# Fitting an antibody to a DUF4160 domain surface

A surface that mixes charged and nonpolar side chains poses a chemical problem for any binder. Covering nonpolar groups releases water favorably, but covering a charge is costly unless a hydrogen bond or an opposite charge replaces the lost water. The target here, a DUF4160 domain-containing protein, presented such a site across a helical stretch and neighboring loops, and the binder was an antibody Fv. Every structure and outcome below was computed, and none was measured.

Target sequence: MPVVLRVNGYKFWFYEADVNGPPHVHVGREGKEAKFWLDPIREARAGRFKSFELSDIKRIIEDNHAFLLAAWESEKSKHVNS

Starting Fv: VH: QVQLKESGPGLVAPSQSLSITCTVSGFSLTDYSVNWVRQPPGKGLEWLGMITLSGRTNYNSALKSRLSISKDNSKSQVFLKMNSLHTDDTARYYCARDYRSIIMYWGQGTTLTVSS VL: DIQMTQSPASLSASVGETVTITCRASGNIGNVLAWYQQKQGKSPQLLVYYVSNLADGVPSRFSGSGSGTQYSLKINSLQPEDFGSYYCQHGFTNPRTFGGGTKLEIK

Predicted starting complex, target first:
């Protein structure tokens, strides 16, 4: 899936296959990957990121929350009819 | 189940400070952002600012120098402080919680009158 | 900051008519747009979120549409309980802003 947001080397994206569940986003940097719920904003899977990296990721998500949710809704609408 | 209730002084003199408390229930302040919105009598809605789940704040650009928002997660309370009040600050003040970055859950509001 | 220009500022209509209220954003709002209804003396209530999704309990005679910088709220078959004020709002960036409002009066 294409990257929807890039901040401080972190890449954020969605997987097509899981758009029927609660809104969430995947985030990666330097071979590490985590998952965060978007409603509420909460770590779902830390991956190999350290605590300070997860705090940074959470802050980036908070600052871009509306954008990420809008991107999620756009991706969801592509798959509601399948 | 989600509820917000504002409590404030009602009447304040010009040049004084406003403090309003928003008490919430049915959700945790560590999970959701809370907004403050005001409405002068007979006029439209004006967004004042917000406090995020992690405690970061954003303010209306025109009012930023006079506003302070804080919270106490353990008491389920959000606080609005506004300094240097003028009669133009007379309004109904609301706290409101986000749902997916949209303001959805509103308190009943509390009226502030700024008058001598 | 993104401004929301709402029109008309006031509107008179009869029961059974169809009315349309519009909002124009001064910049990209990513379709993070909501519509609120406010009845006299009450708190605002969410009608529509993300342009076109009806909030729970909102009658299907309400519909939202738009994209980019142009957005509309349509009320089909206007009912007496639809009297009140309507506001659009974007939540895309801070500061969030409301439109100036539309007062809907029944003829």
């Amino acid at each position: 899936m294409p990257v929807v947001l890039r901040v401080n080397g972190y890449k954020f994206w969605f997987y097509e296959a899981d758009v029927n569940g609660p809104p969430h986003v995947h985030v990666g940097r330097e071979g590490k990957e985590a998952k965060f719920w978007l409603d509420p904003i909460r770590e779902a899977r830390a991956g190999r990121f350290k605590s300070f990296e997860l705090s940074d990721i959470k802050r980036i998500i908070e600052d871009n929350h509306a954008f990420l949710l809008a991107a999620w809704e756009s991706e969801k609408s592509k798959h509601v009819n399948s | 189940q989600v509820q917000l209730k504002e409590s404030g002084p009602g009447l304040v003199a010009p040049s004084q400070s406003l403090s309003i408390t928003c008490t919430v229930s049915g959700f945790s302040l560590t999970d959701y952002s809370v907004n403050w919105v005001r409405q002068p009598p007979g006029k439209g809605l004006e967004w004042l600012g917000m406090i995020t789940l992690s405690g970061r704040t954003n303010y209306n650009s025109a009012l930023k120098s006079r506003l302070s928002i804080s919270k106490d997660n353990s008491k389920s309370q959000v606080f609005l402080k506004m300094n240097s009040l003028h009669t133009d600050d007379t309004a109904r003040y609301y706290c409101a919680r986000d749902y997916r970055s949209i303001i959805m859950y509103w308190g009943q509001g509390t009226t502030l009158t700024v008058s001598s | 900051d993104i401004q929301m220009t709402q029109s008309p500022a006031s509107l008179s209509a009869s029961v059974g008519e169809t009315v349309t209220i519009t909002c124009r954003a001064s910049g990209n709002i990513g379709n993070v747009l909501a519509w609120y209804q406010q009845k006299q003396g009450k708190s605002p209530q969410l009608l529509v979120y993300y342009v076109s999704n009806l909030a729970d309990g909102v009658p299907s005679r309400f519909s939202g549409s738009g994209s980019g910088t142009q957005y509309s709220l349509k009320i089909n078959s206007l009912q007496p309980e639809d009297f009140g004020s309507y506001y659009c709002q974007h939540g895309f960036t801070n500061p969030r802003t409301f439109g100036g409002g539309t007062k809907l009066e029944i003829k």

Numbering is sequential along each chain and follows no antibody convention. Binder residues are marked VH or VL.

In the starting model, VH D31 and VH Y32 lay against target P40, with the aspartate also pairing with target R42. VH T52 and VH S54 hydrogen-bonded to target E62, while VH R56 formed a salt bridge with target D63. VH R100 reached target D39 and E73. From the other chain, VL V32, VL Y50 and VL F92 rested along the helical surface.

## Design 1: VH Y99F

VH Y99F was predicted to bind better than the starting design and became the running best. Tyrosine at this CDR-H3 position had only grazed target D39, and phenylalanine did the same. The mutation removed a hydroxyl group while keeping the ring, but the contacts did not explain the gain.

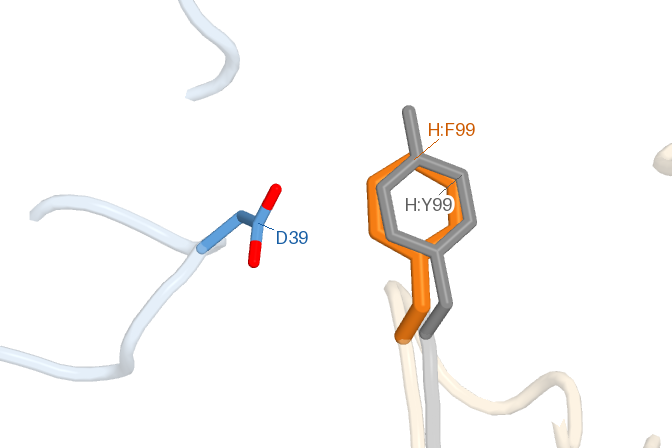
VH Y99F beside target D39, with the old side chain in gray, the new one in orange and the target in blue. Dashes in these pictures mark polar contacts in a single prediction; only those that persist from model to model count as bonds in the text.

## Design 2: VH T30S+Y32I+F99G+R100K

With VH T30S+Y32I+F99G+R100K, computed binding went down sharply, and the mutations were discarded. VH T30 and VH F99 had been marginal contacts, whereas VH Y32 had covered target P40, and VH R100 had lain against target P23 and L69 while pairing with D39. The variant could not be placed reliably on the target, and no single mutation could be blamed.

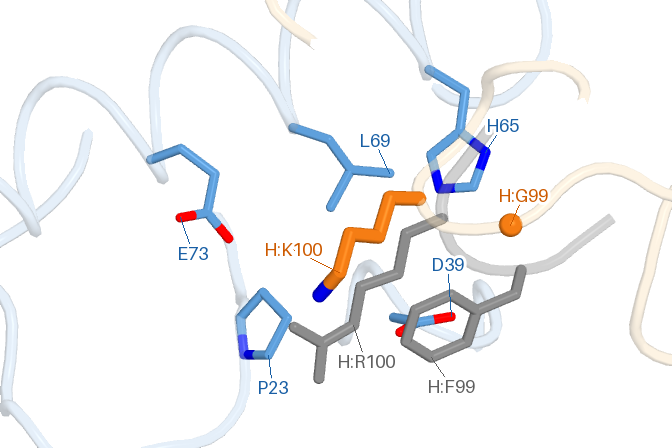
VH R100K and VH F99G with target P23, D39, H65, L69 and E73.

## Design 3: VL G30L

VL G30L gave a better predicted binder and was carried forward. Glycine in CDR-L1 had merely skimmed target A70, but leucine reached the ring of target F67. The added nonpolar contact probably outweighed the accompanying loss of packing between VL V32 and target A66.

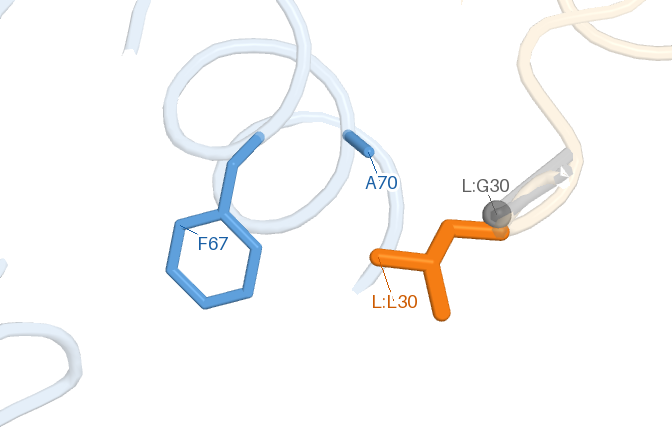
VL G30L beside target F67 and A70.

## Design 4: VH R100K

On its own, VH R100K was predicted to bind far worse than the running best and was rejected. Arginine had fitted against target P23, D39 and L69 and formed salt bridges with D39 and E73. With lysine, no dependable binding arrangement emerged. Because both residues are positive, the site appeared to need more than charge, perhaps the reach and broad hydrogen-bonding surface of arginine's guanidinium group.

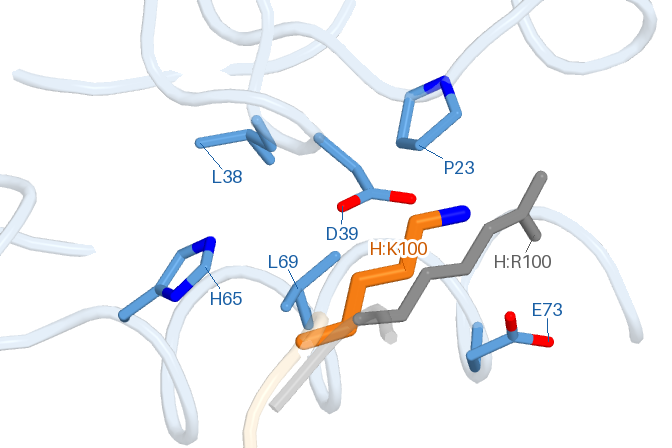
VH R100K, overlaid on the earlier design's pose, with target P23, L38, D39, H65, L69 and E73.

## Design 5: VH L53R

VH L53R left computed binding about level and was not kept. Leucine in CDR-H2 had rested on target I41 and E62. Arginine preserved the I41 contact and formed a salt bridge with E62, while VH R56 no longer sat near the like charge of target R59. An ion pair must repay the cost of stripping water from its partners, and this one may only have broken even.

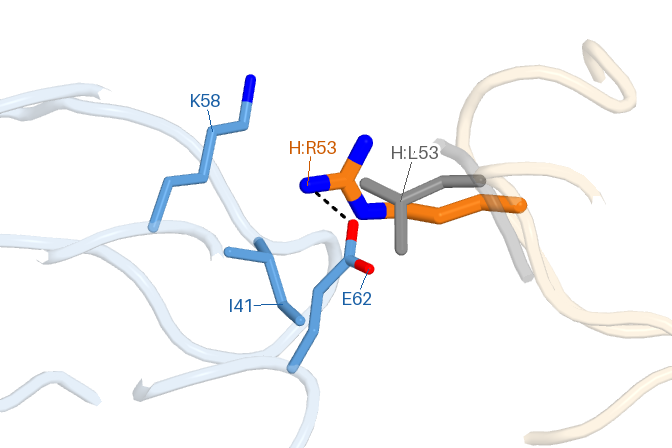
VH L53R with target I41, K58 and E62.

## Design 6: VH F99S

VH F99S was predicted to bind about as well as the running best, so phenylalanine stayed. Serine replaced a glancing contact with target D39 with a hydrogen bond. That such different side chains performed alike suggested that the ring was dispensable here.

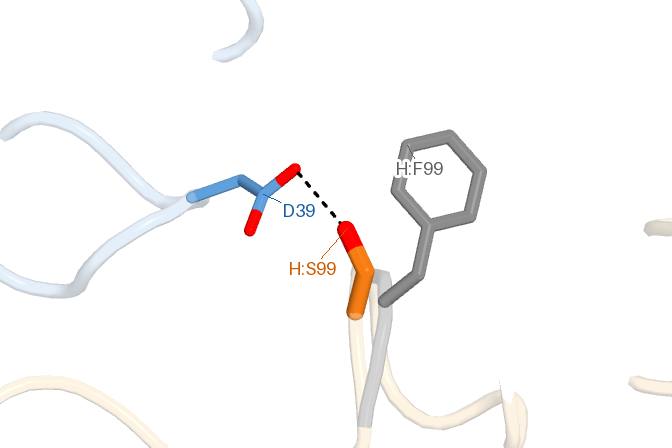
VH F99S next to target D39.

## Design 7: VH Y32S

VH Y32S made a much poorer predicted binder and was dropped. The CDR-H1 tyrosine had lain against target P40, and with serine the position of the Fv became uncertain. Aromatic rings pack well against proline, and the short polar side chain probably could not replace that surface.

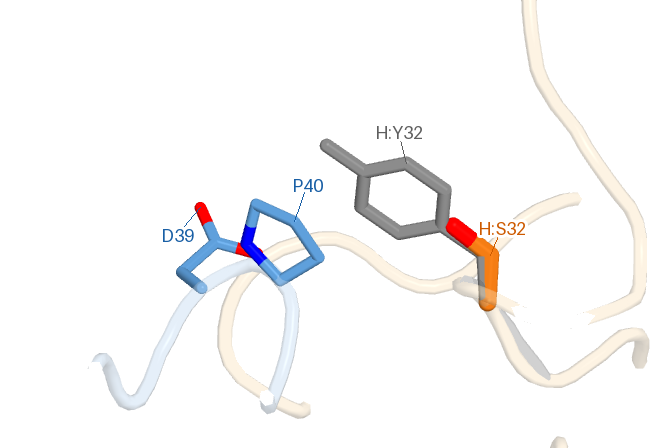
VH Y32S, overlaid on the earlier design's pose, with target D39 and P40.

## Design 8: VH L53F

Computed binding went up with VH L53F, which joined the running best. Phenylalanine retained leucine's contacts with target I41 and E62 and also reached K58. Elsewhere, VH R100 exchanged its salt bridge with target D39 for a backbone hydrogen bond. The broad ring plausibly covered this patch, including the carbon portions of its charged residues, better than leucine or arginine had.

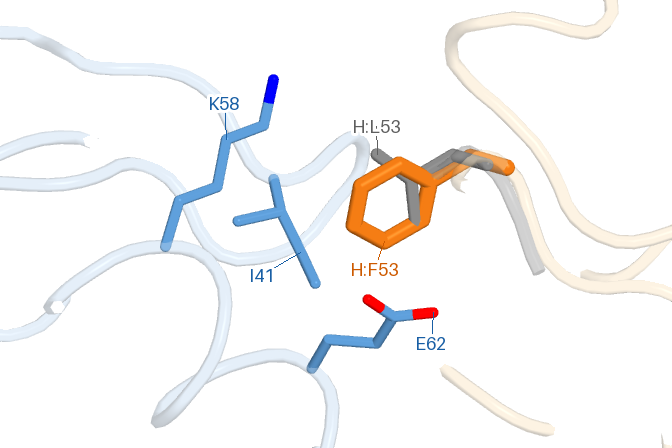
VH L53F among target I41, K58 and E62.

## Design 9: VH S101R

VH S101R made no appreciable difference to predicted binding, and the running best stood. Serine in CDR-H3 had touched target A66, and arginine extended that contact to L69, while VL F92 gained packing against target A66. Losses may have offset these gains: VH T52 gave up its hydrogen bond to target E62, VH F53 its packing with target K58, and VL Y50 its packing with target L69.

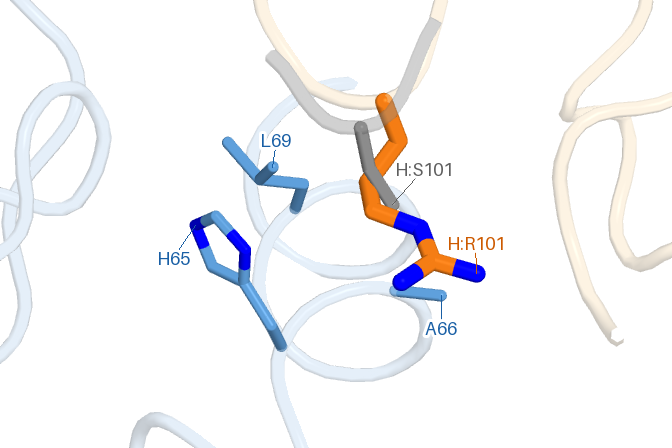
VH S101R with target H65, A66 and L69.

## Design 10: VH R56K

The VH R56K variant was a comparable predicted binder and was not adopted. Lysine reproduced the salt bridge from this CDR-H2 position to target D63. In contrast to VH position 100, either long, positive side chain seemed adequate.

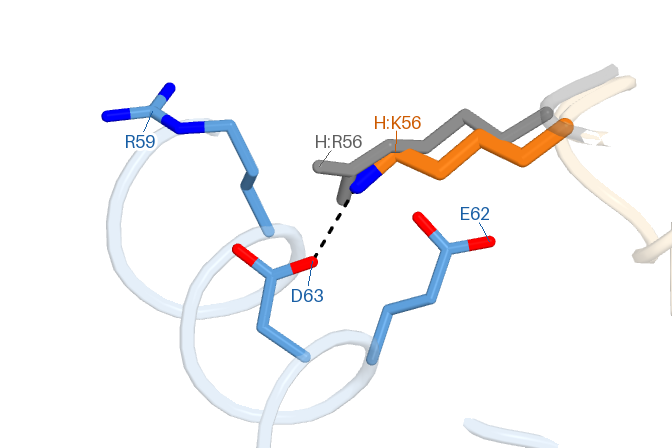
VH R56K near target R59, E62 and D63.

## Design 11: VH M104L

Computed binding held steady with VH M104L, and methionine was retained. Neither side chain at this CDR-H3 position made lasting contact with the target. VH R100 traded its backbone hydrogen bond to target D39 for a salt bridge, and VL F92 gained contact with target A66, without evident net benefit.

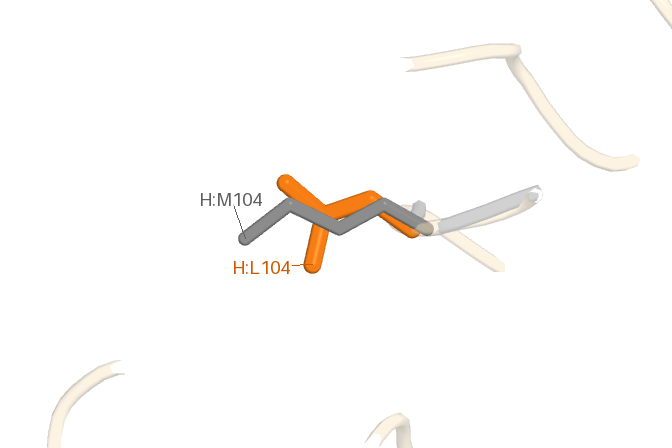
VH M104L, with no target residue close enough to be drawn.

## Design 12: VH S54N

VH S54N was predicted to bind worse and was set aside. Like serine, asparagine hydrogen-bonded to target E62, and it also pressed against that residue. However, the hydrogen bond from VH T52 to target E62 disappeared, along with the packing of VH F53 against target K58 and the backbone hydrogen bond between VH R100 and target D39. The larger side chain may have disturbed a closely fitted CDR-H2.

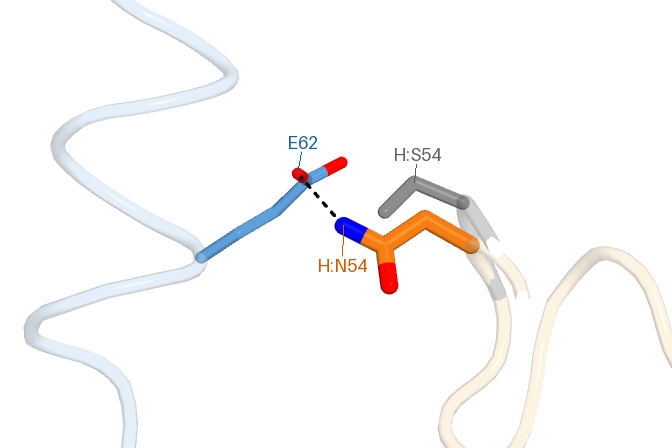
VH S54N beside target E62.

## Design 13: VL N53R

With VL N53R, predicted binding was essentially unchanged, so the running best remained in place. Asparagine in CDR-L2 had scarcely reached target E73. Arginine formed a salt bridge with it but also lay against the positive target K76, so attraction and repulsion may have cancelled. Among other shifts, VH R100 was no longer close to K76 and regained its salt bridge with target D39 in place of the backbone hydrogen bond.

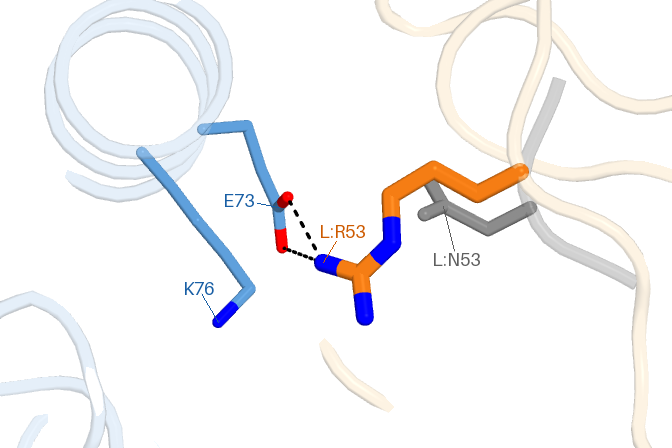
VL N53R with target E73 and K76.

## Design 14: VH T52S+S101R and VL N53R+N94Y

The combination of VH T52S+S101R and VL N53R+N94Y was a better predicted binder and became the running best. VH S52 kept the hydrogen bond to target E62, and VH R101 kept the contact with target A66. VL R53 paired with target E73 and lay against both E73 and K76, while VL position 94 made no persistent contact before or after. Elsewhere, VH R56 gained packing with target E62 and VL F92 with target A66, although VH F53 lost target K58.

Each arginine mutation had been neutral alone, and the other two were never isolated. The gain could therefore be credited only to the set.

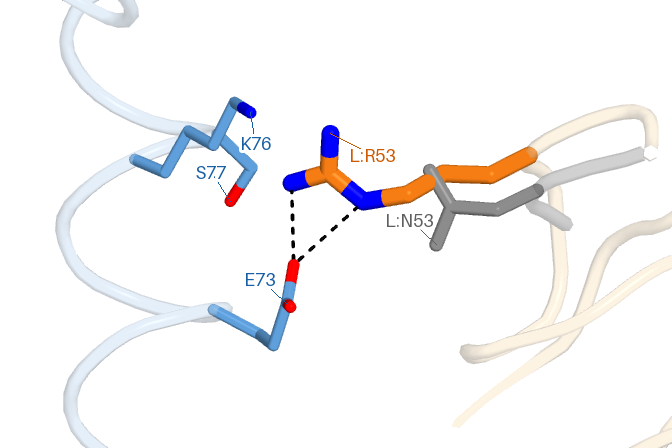
VL N53R with target E73, K76 and S77.

## Design 15: VH D31L+R56H+F99N and VL V32A

Computed binding fell steeply with VH D31L+R56H+F99N and VL V32A, and none of them was kept. VH D31 had paired with target R42, and VH R56 with target E62 and D63, whereas VH F99 and VL V32 had only brushed the surface. The variant yielded no trustworthy model of the complex. Removal of the ion pairs was a plausible cause, but the individual effects could not be separated.

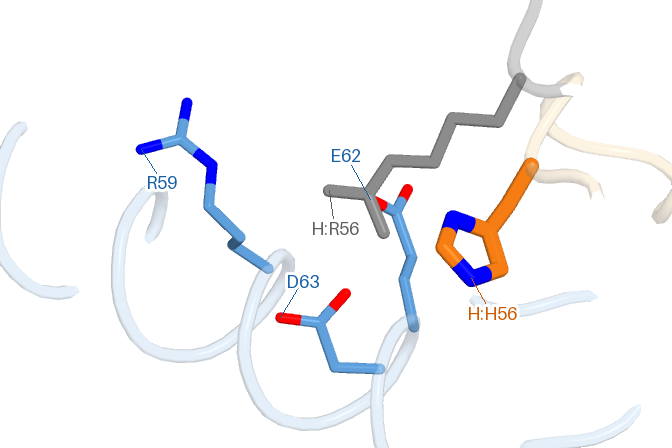
VH R56H near target R59, E62 and D63.

## Design 16: VH R56T

VH R56T was predicted to bind far worse, and arginine stayed. Threonine made no sustained contact with the target, forfeiting the salt bridges to target E62 and D63. The hydrogen bonds from VH S52 and VH S54 to E62 vanished too, suggesting that a long, positive side chain helped hold the whole loop against this acidic patch.

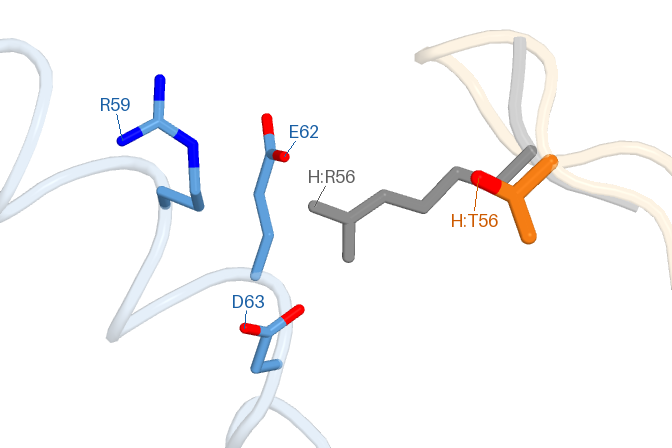
VH R56T with target R59, E62 and D63.

## Design 17: VH R56K

In this newer background, VH R56K again left computed binding about the same and was not adopted. Lysine kept the packing against target E62 and the salt bridge with D63, though it lacked arginine's salt bridge with E62. Set beside the threonine result, this implied that reaching the patch with a positive charge mattered more than pairing with both acids.

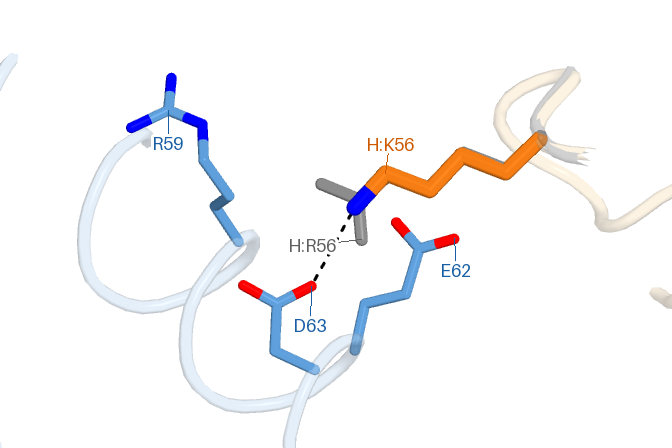
VH R56K beside target R59, E62 and D63.

## The final design: VH T52S+L53F+Y99F+S101R and VL G30L+N53R+N94Y

Design 14 was the best overall. It was predicted to bind far better than the starting Fv, and its interface was modelled with confidence.

Final Fv: VH: QVQLKESGPGLVAPSQSLSITCTVSGFSLTDYSVNWVRQPPGKGLEWLGMISFSGRTNYNSALKSRLSISKDNSKSQVFLKMNSLHTDDTARYYCARDFRRIIMYWGQGTTLTVSS VL: DIQMTQSPASLSASVGETVTITCRASGNILNVLAWYQQKQGKSPQLLVYYVSRLADGVPSRFSGSGSGTQYSLKINSLQPEDFGSYYCQHGFTYPRTFGGGTKLEIK

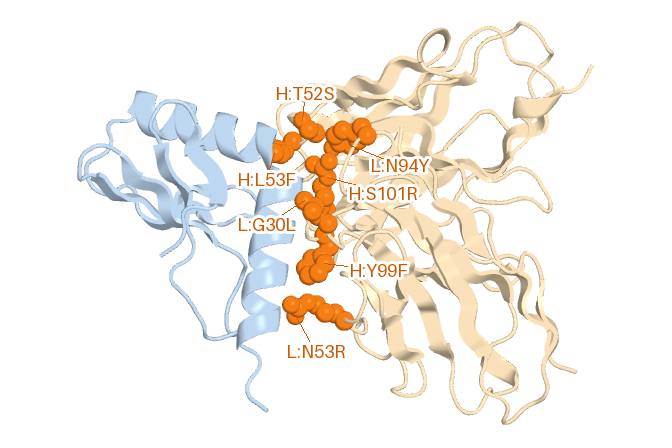
The whole final complex, with the target in pale blue, the binder in pale orange and the side chains that differ from the start as orange spheres.

## What this target wants from a binder

The predictions favored an interface carried by arginine at VH 100, spanning target D39 and E73, tyrosine at VH 32 against target P40, and arginine or lysine at VH 56 facing target E62 and D63. Around target E62, they favored small hydroxyl side chains at VH 52 and VH 54. Larger nonpolar side chains improved computed binding where they found surface to cover, as with phenylalanine at VH 53 against target I41 and leucine at VL 30 against target F67.

The mutations to avoid, by these predictions, were lysine at VH 100, serine at VH 32, a short neutral residue such as threonine at VH 56, and the bulkier asparagine at VH 54. Simply adding a salt bridge or hydrogen bond brought no predicted gain. The computed results favored preserving the existing charged anchors and extending the nonpolar packing around them.